Mutating a nanobody against a Neisseria DUF4265 protein

The target is a DUF4265 domain-containing protein from Neisseria, and this sequence may be just one domain of it. The site combines several strands with neighbouring loops and a little helix.

Target: MKSKLTVVYYDLESNIAEEILSGNIMPDGNFLIQEIPLFAPNLALNDIVAIEREDKMLFFDHLIKASGNTTINIVVLDHFPKDLLAAIEEHSGKIRKNGENYLSVNFPPKKYNSDLKGILNRYEEANILSYREACLGFS

Starting nanobody: QVQLVESGGGLVQVGGSLRLSCVVSGSFFSYVTTGWYRQAPGKRREMVADITTKGITSYAGSVKGRFTISRDNAKKTSYLQMNNVKPEDTGVYYCRLYIFSAYWGQGTQVTVSS

Numbering is sequential along each chain, not by an antibody scheme. All structures and outcomes here are computed, and only experiments could confirm them.

At the start, the binder's CDR3 lies against target strands around Val75 and Ser130, CDR1 meets Leu77, Asn101 and Glu13, and CDR2 also touches Glu13. Each trial mutates the binder and is compared with the parent, the best design so far.

The first trial, threonine 34 to alanine, ranks better and becomes the parent. Neither side chain makes steady contact with the target, so the interface contacts don't explain the gain.

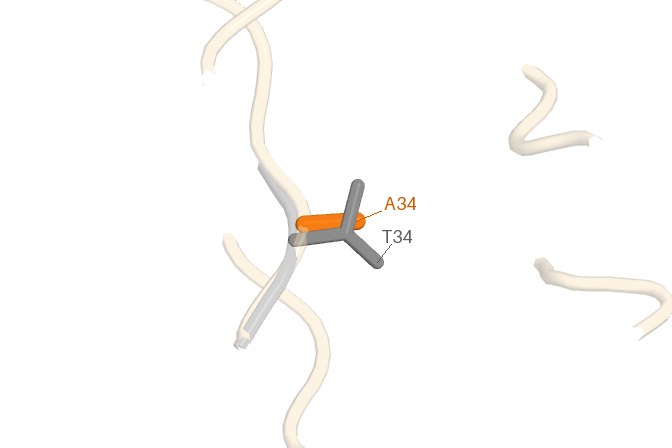
Threonine 34 to alanine, with no target residue near enough to draw; close-ups show old side chains in gray, new ones in orange and target residues in blue. These views use one predicted model apiece and draw its polar contacts as dashes; the text follows the consensus of the predictions, so the two can differ.

Tyrosine 31 to arginine ranks far worse. In the parent, this CDR1 tyrosine hydrogen bonds to the backbone of target Asn98 and rests against Asn101 and Tyr102. The mutant has no reliable pose, so its contacts can't be read.

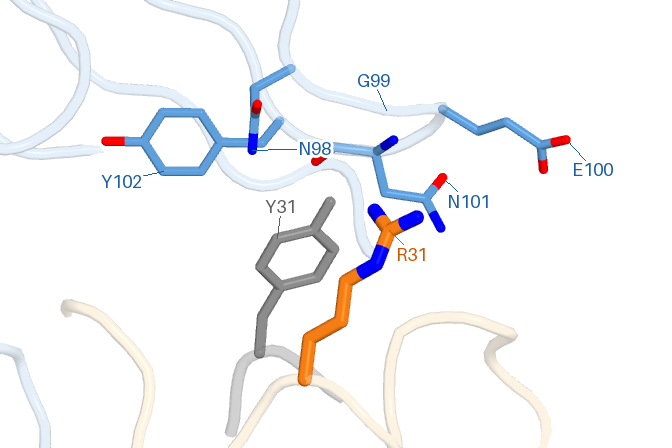
Tyrosine 31 to arginine beside target Asn98, Asn101 and Tyr102.

Combining threonine 52 to arginine with phenylalanine 100 to threonine gives a far worse design, with no dependable placement. Binder Thr52 touches target Glu13, while Phe100 nestles among target Leu12, Asn73, Ile74, Val75, Ser130, Tyr131 and Arg132. A small polar threonine probably can't fill that space, though either mutation could be responsible.

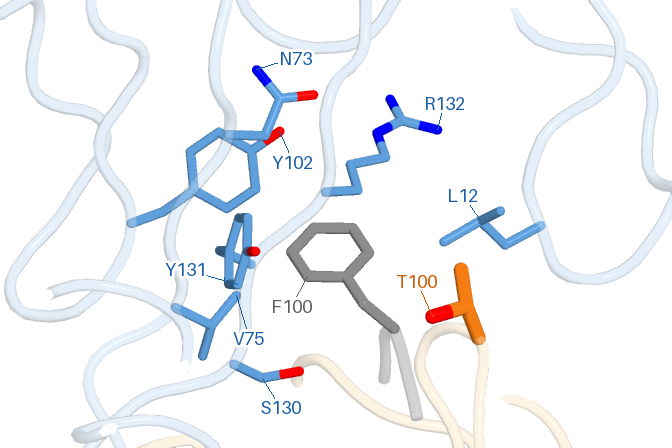
Phenylalanine 100 to threonine, overlaid on the parent's pose, among target Leu12, Val75, Tyr131 and Arg132.

Valine 32 to alanine ranks better and is carried forward. Both residues only graze target Glu13. However, binder Tyr31 gains contact with target Val75 and Phe28 loses contact with target Asn101, suggesting that the smaller side chain lets CDR1 settle differently.

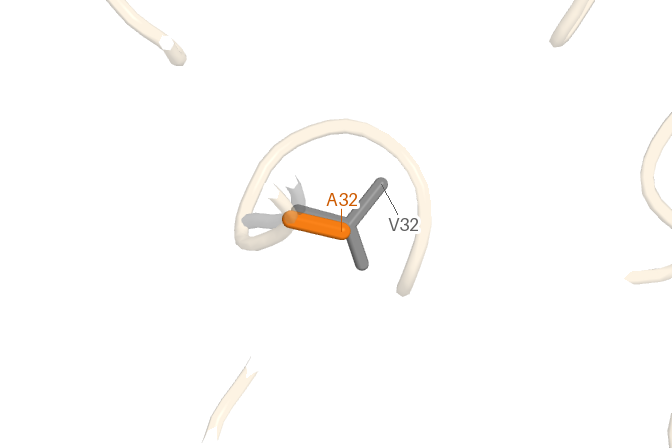
Valine 32 to alanine, with no target residue within drawing range.

Tyrosine 31 to arginine, now beside Ala32, ranks better and joins the parent. Arginine keeps tyrosine's contacts with target Val75 and Tyr102 and its bond to the Asn98 backbone, and adds hydrogen bonds to the Asn98 and Asn101 side chains. Its long stem can pack while its tip donates to both amides. Only position 32 distinguishes this from the earlier attempt, so the benefit apparently depends on that neighbour.

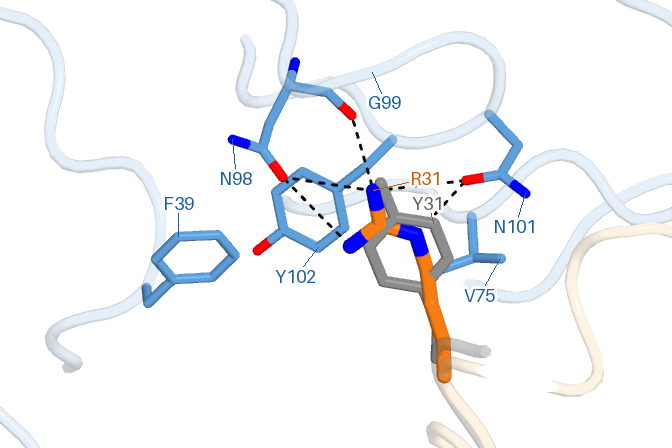
Tyrosine 31 to arginine near target Val75, Asn98, Asn101 and Tyr102.

With threonine 52 to lysine and isoleucine 99 to valine, the ranking is about unchanged and the parent stays. Lys52 still touches target Glu13 and adds a bond to its backbone, and binder Val2 gains a backbone bond with target Asn127. The shorter Val99 gives up target Val75 and merely brushes Leu12. Gains and losses may cancel.

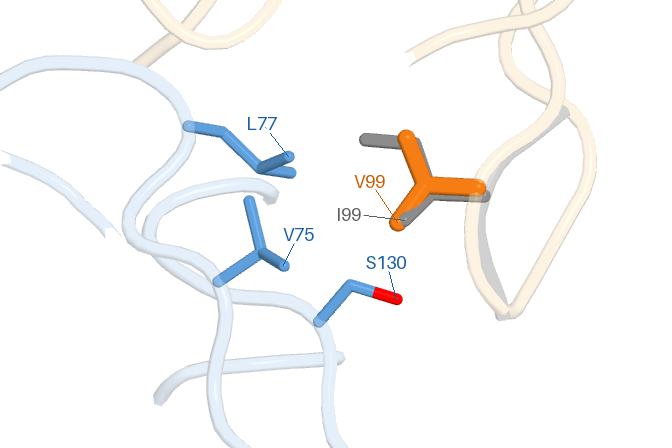
Isoleucine 99 to valine near target Val75, Leu77 and Ser130.

Glycine 26 to arginine plus threonine 33 to asparagine ranks far worse. Where glycine skimmed target Leu77, Arg26 forms a salt bridge with Asp78, and Asn33 preserves the hydrogen bond to Glu13. But binder Gln1 and Thr53 lose their backbone bonds to target Asp78 and Glu13 respectively, and Arg31 leaves target Val75. One or both mutations may shift the loops at a cost the salt bridge can't repay.

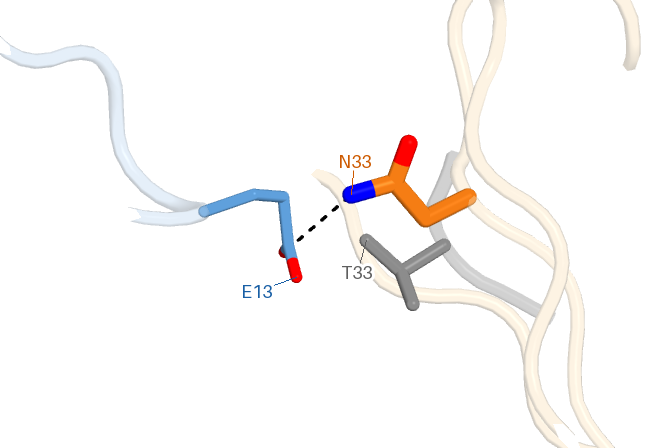
Threonine 33 to asparagine beside target Glu13.

Arginine 31 to tyrosine with isoleucine 99 to methionine also comes out far worse. Tyr31 only leans on target Asn101, without arginine's hydrogen bonds, and binder Gln1 loses target Asp78. Met99 keeps target Val75 and reaches Tyr102, while binder Ser27 and Ser101 gain hydrogen bonds. Losing arginine's network plausibly hurts, but methionine's share is unknown.

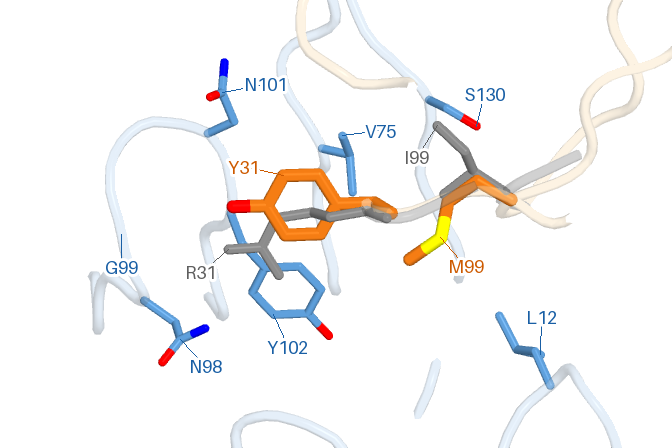
Arginine 31 to tyrosine and isoleucine 99 to methionine, with target Val75, Asn98, Asn101 and Tyr102.

Isoleucine 56 to serine leaves the ranking much the same and isn't kept. This CDR2 isoleucine hardly reaches target Asn15, and serine makes no lasting contact, so there seems little to lose.

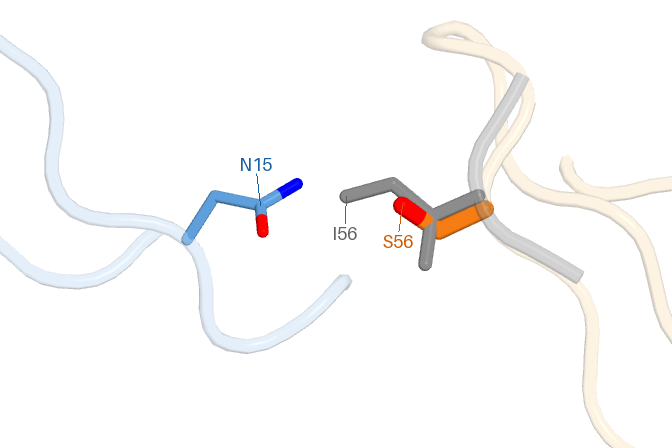
Isoleucine 56 to serine near target Asn15.

The pairing of lysine 54 to aspartate and tyrosine 103 to phenylalanine ranks worse. Lys54 lightly touches target Glu13 and Asn15, whereas aspartate puts a negative charge near the already negative Glu13. Phe103 retains tyrosine's packing against target Leu77, Asn127 and Ser130 but, lacking the hydroxyl, loses the hydrogen bond to Ser130, although binder Ser101 gains one. Either the repulsion or the missing hydroxyl could matter.

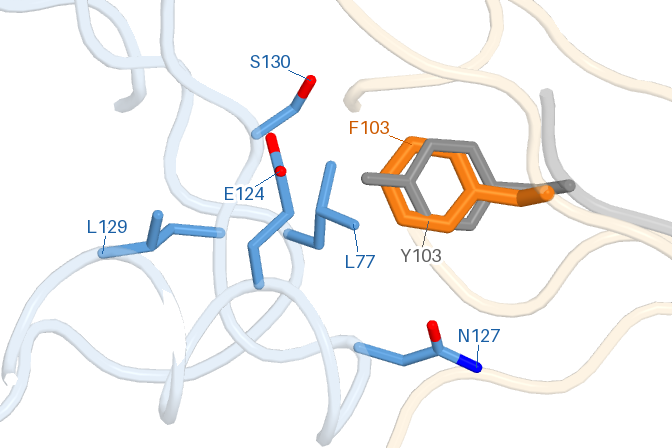
Tyrosine 103 to phenylalanine beside target Leu77, Asn127 and Ser130.

Threonine 53 to lysine ranks worse too. Threonine hydrogen bonds to target Glu13 through both backbone and side chain. Lysine keeps the backbone bond and replaces the other with a salt bridge, while binder Ile99 gains contact with target Ser130. A short, well-placed hydroxyl may suit this glutamate better than a flexible charged chain.

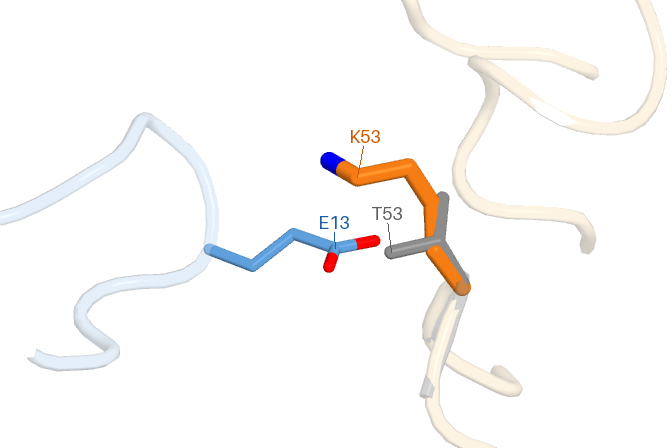
Threonine 53 to lysine beside target Glu13.

For tyrosine 103 to asparagine, the ranking is far worse, and no convincing complex emerges. Asparagine can hydrogen bond, but is probably too short to replace the ring lying across target Leu77, Asn127 and Ser130.

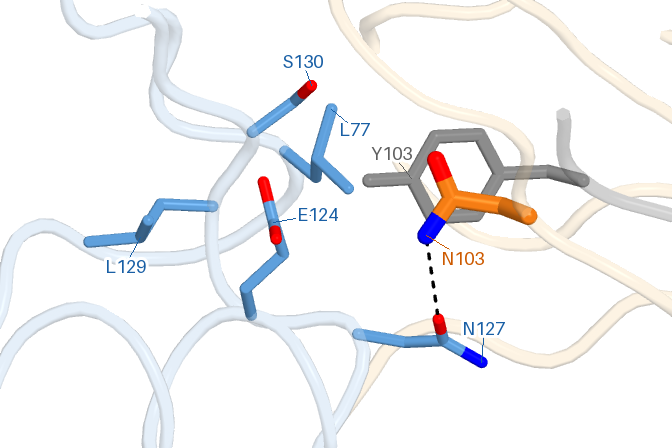
Tyrosine 103 to asparagine near target Leu77, Asn127 and Ser130.

Phenylalanine 28 to histidine ranks far worse, again leaving the pose uncertain. The parent's ring sits against target Leu77, and that nonpolar surface likely suits the smaller, more polar histidine poorly.

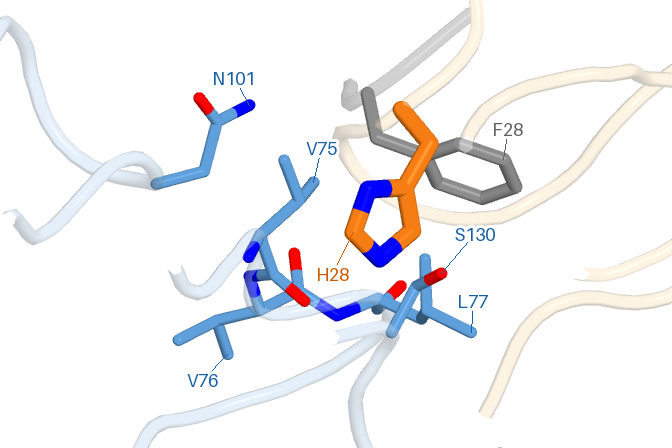
Phenylalanine 28 to histidine, placed on the parent's pose, near target Val75 and Leu77.

Lysine 54 to glutamine with isoleucine 99 to valine ranks about level, so the parent stands. Gln54 skims target Glu13 and Asn15 as lysine does, and valine here keeps the contact with Val75. A positive charge at 54 appears dispensable.

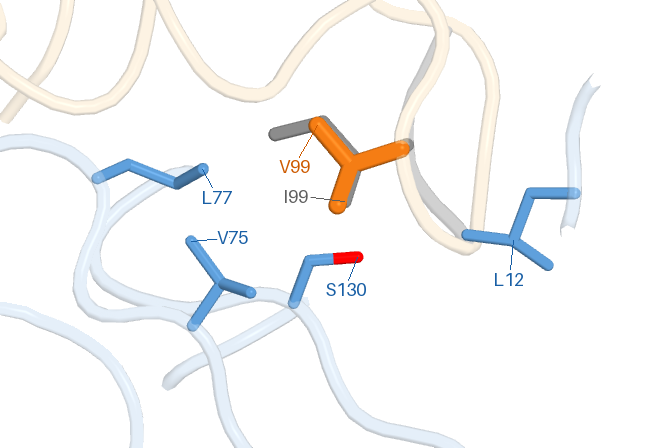
Isoleucine 99 to valine with target Leu12, Val75, Leu77 and Ser130.

Tyrosine 98 to lysine together with isoleucine 99 to valine ranks better, and both enter the parent. Neither residue at 98 steadily touches the target. Val99 trades firm contact with target Val75 for glancing ones with Leu12, Val75, Leu77 and Ser130. Binder Ser101 gains a backbone bond to target Ser130, while Arg31 loses Val75. CDR3 may sit differently. Valine's earlier pairings brought no gain, which hints at a role for lysine, but neither mutation is tested alone.

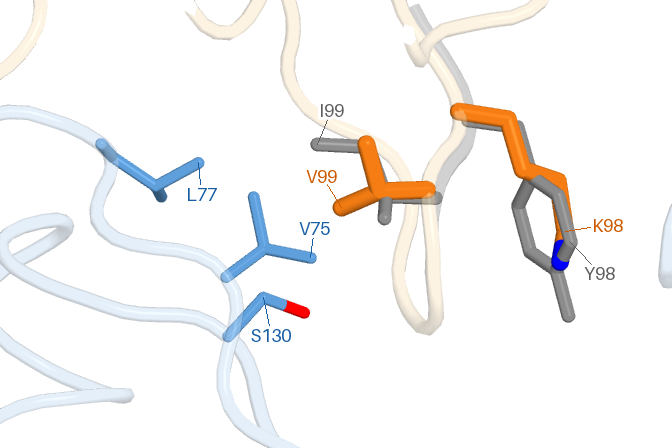
Tyrosine 98 to lysine and isoleucine 99 to valine, with target Val75, Leu77 and Ser130.

Phenylalanine 100 to isoleucine ranks far worse, with no trustworthy pose. Isoleucine is hydrophobic too, so the pocket around target Val75, Tyr131 and Arg132 seems to need the size and flat shape of the ring.

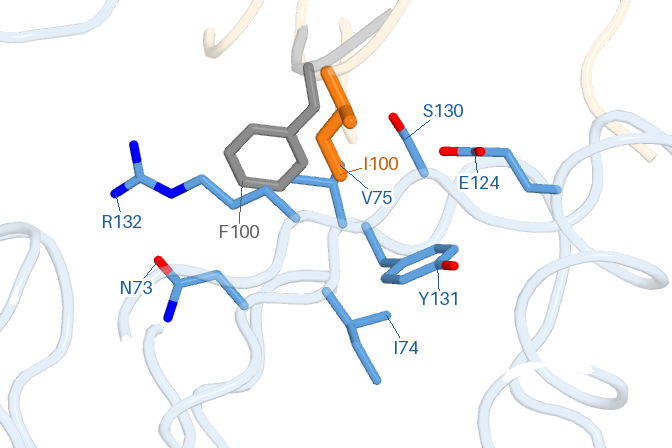
Phenylalanine 100 to isoleucine, superimposed on the parent's pose, near target Val75, Tyr131 and Arg132.

Valine 99 to isoleucine alongside phenylalanine 100 to isoleucine likewise ranks far worse and yields no settled pose. Extra bulk at the lightly contacting position 99 evidently doesn't make up for the ring missing from the pocket.

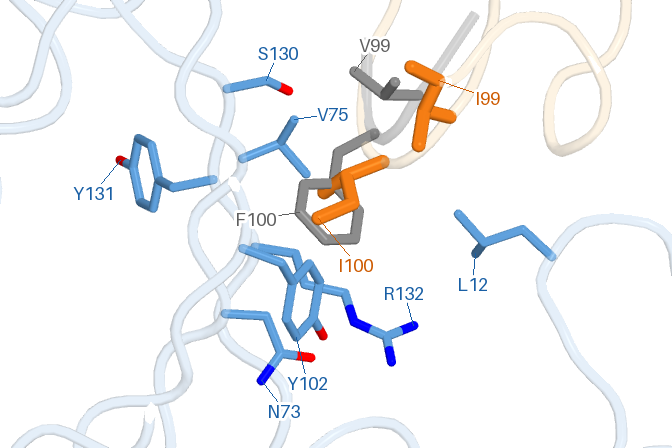
Valine 99 to isoleucine and phenylalanine 100 to isoleucine, among target Leu12, Val75, Tyr131 and Arg132.

The best design carries Arg31, Ala32, Ala34, Lys98 and Val99. It ranks far better than the start, and its predicted interface is confident.

Final nanobody: QVQLVESGGGLVQVGGSLRLSCVVSGSFFSRATAGWYRQAPGKRREMVADITTKGITSYAGSVKGRFTISRDNAKKTSYLQMNNVKPEDTGVYYCRLKVFSAYWGQGTQVTVSS

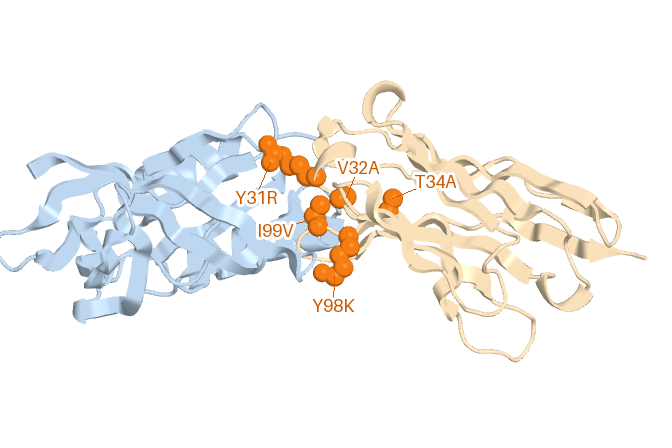
The final complex, with the target pale blue, the binder pale orange and side chains that differ from the start as orange spheres.

The predictions favor three aromatic anchors on the binder: Phe100 in the pocket around target Val75, Tyr131 and Arg132, Phe28 against target Leu77, and Tyr103 across target Leu77, Asn127 and Ser130. They favor Arg31 bonding to target Asn98 and Asn101 when Ala32 is beside it, and small hydroxyl side chains at target Glu13, as Thr33, Thr52 and especially Thr53 provide. Ala34 and the Lys98 and Val99 pair also help despite little direct contact, while position 56 tolerates serine.

The predictions argue against smaller or more polar replacements for the anchors and, less certainly, against a negative charge near target Glu13. They also discourage trading established hydrogen bonds for salt bridges, since the designs that gain one at target Glu13 or Asp78 both rank worse.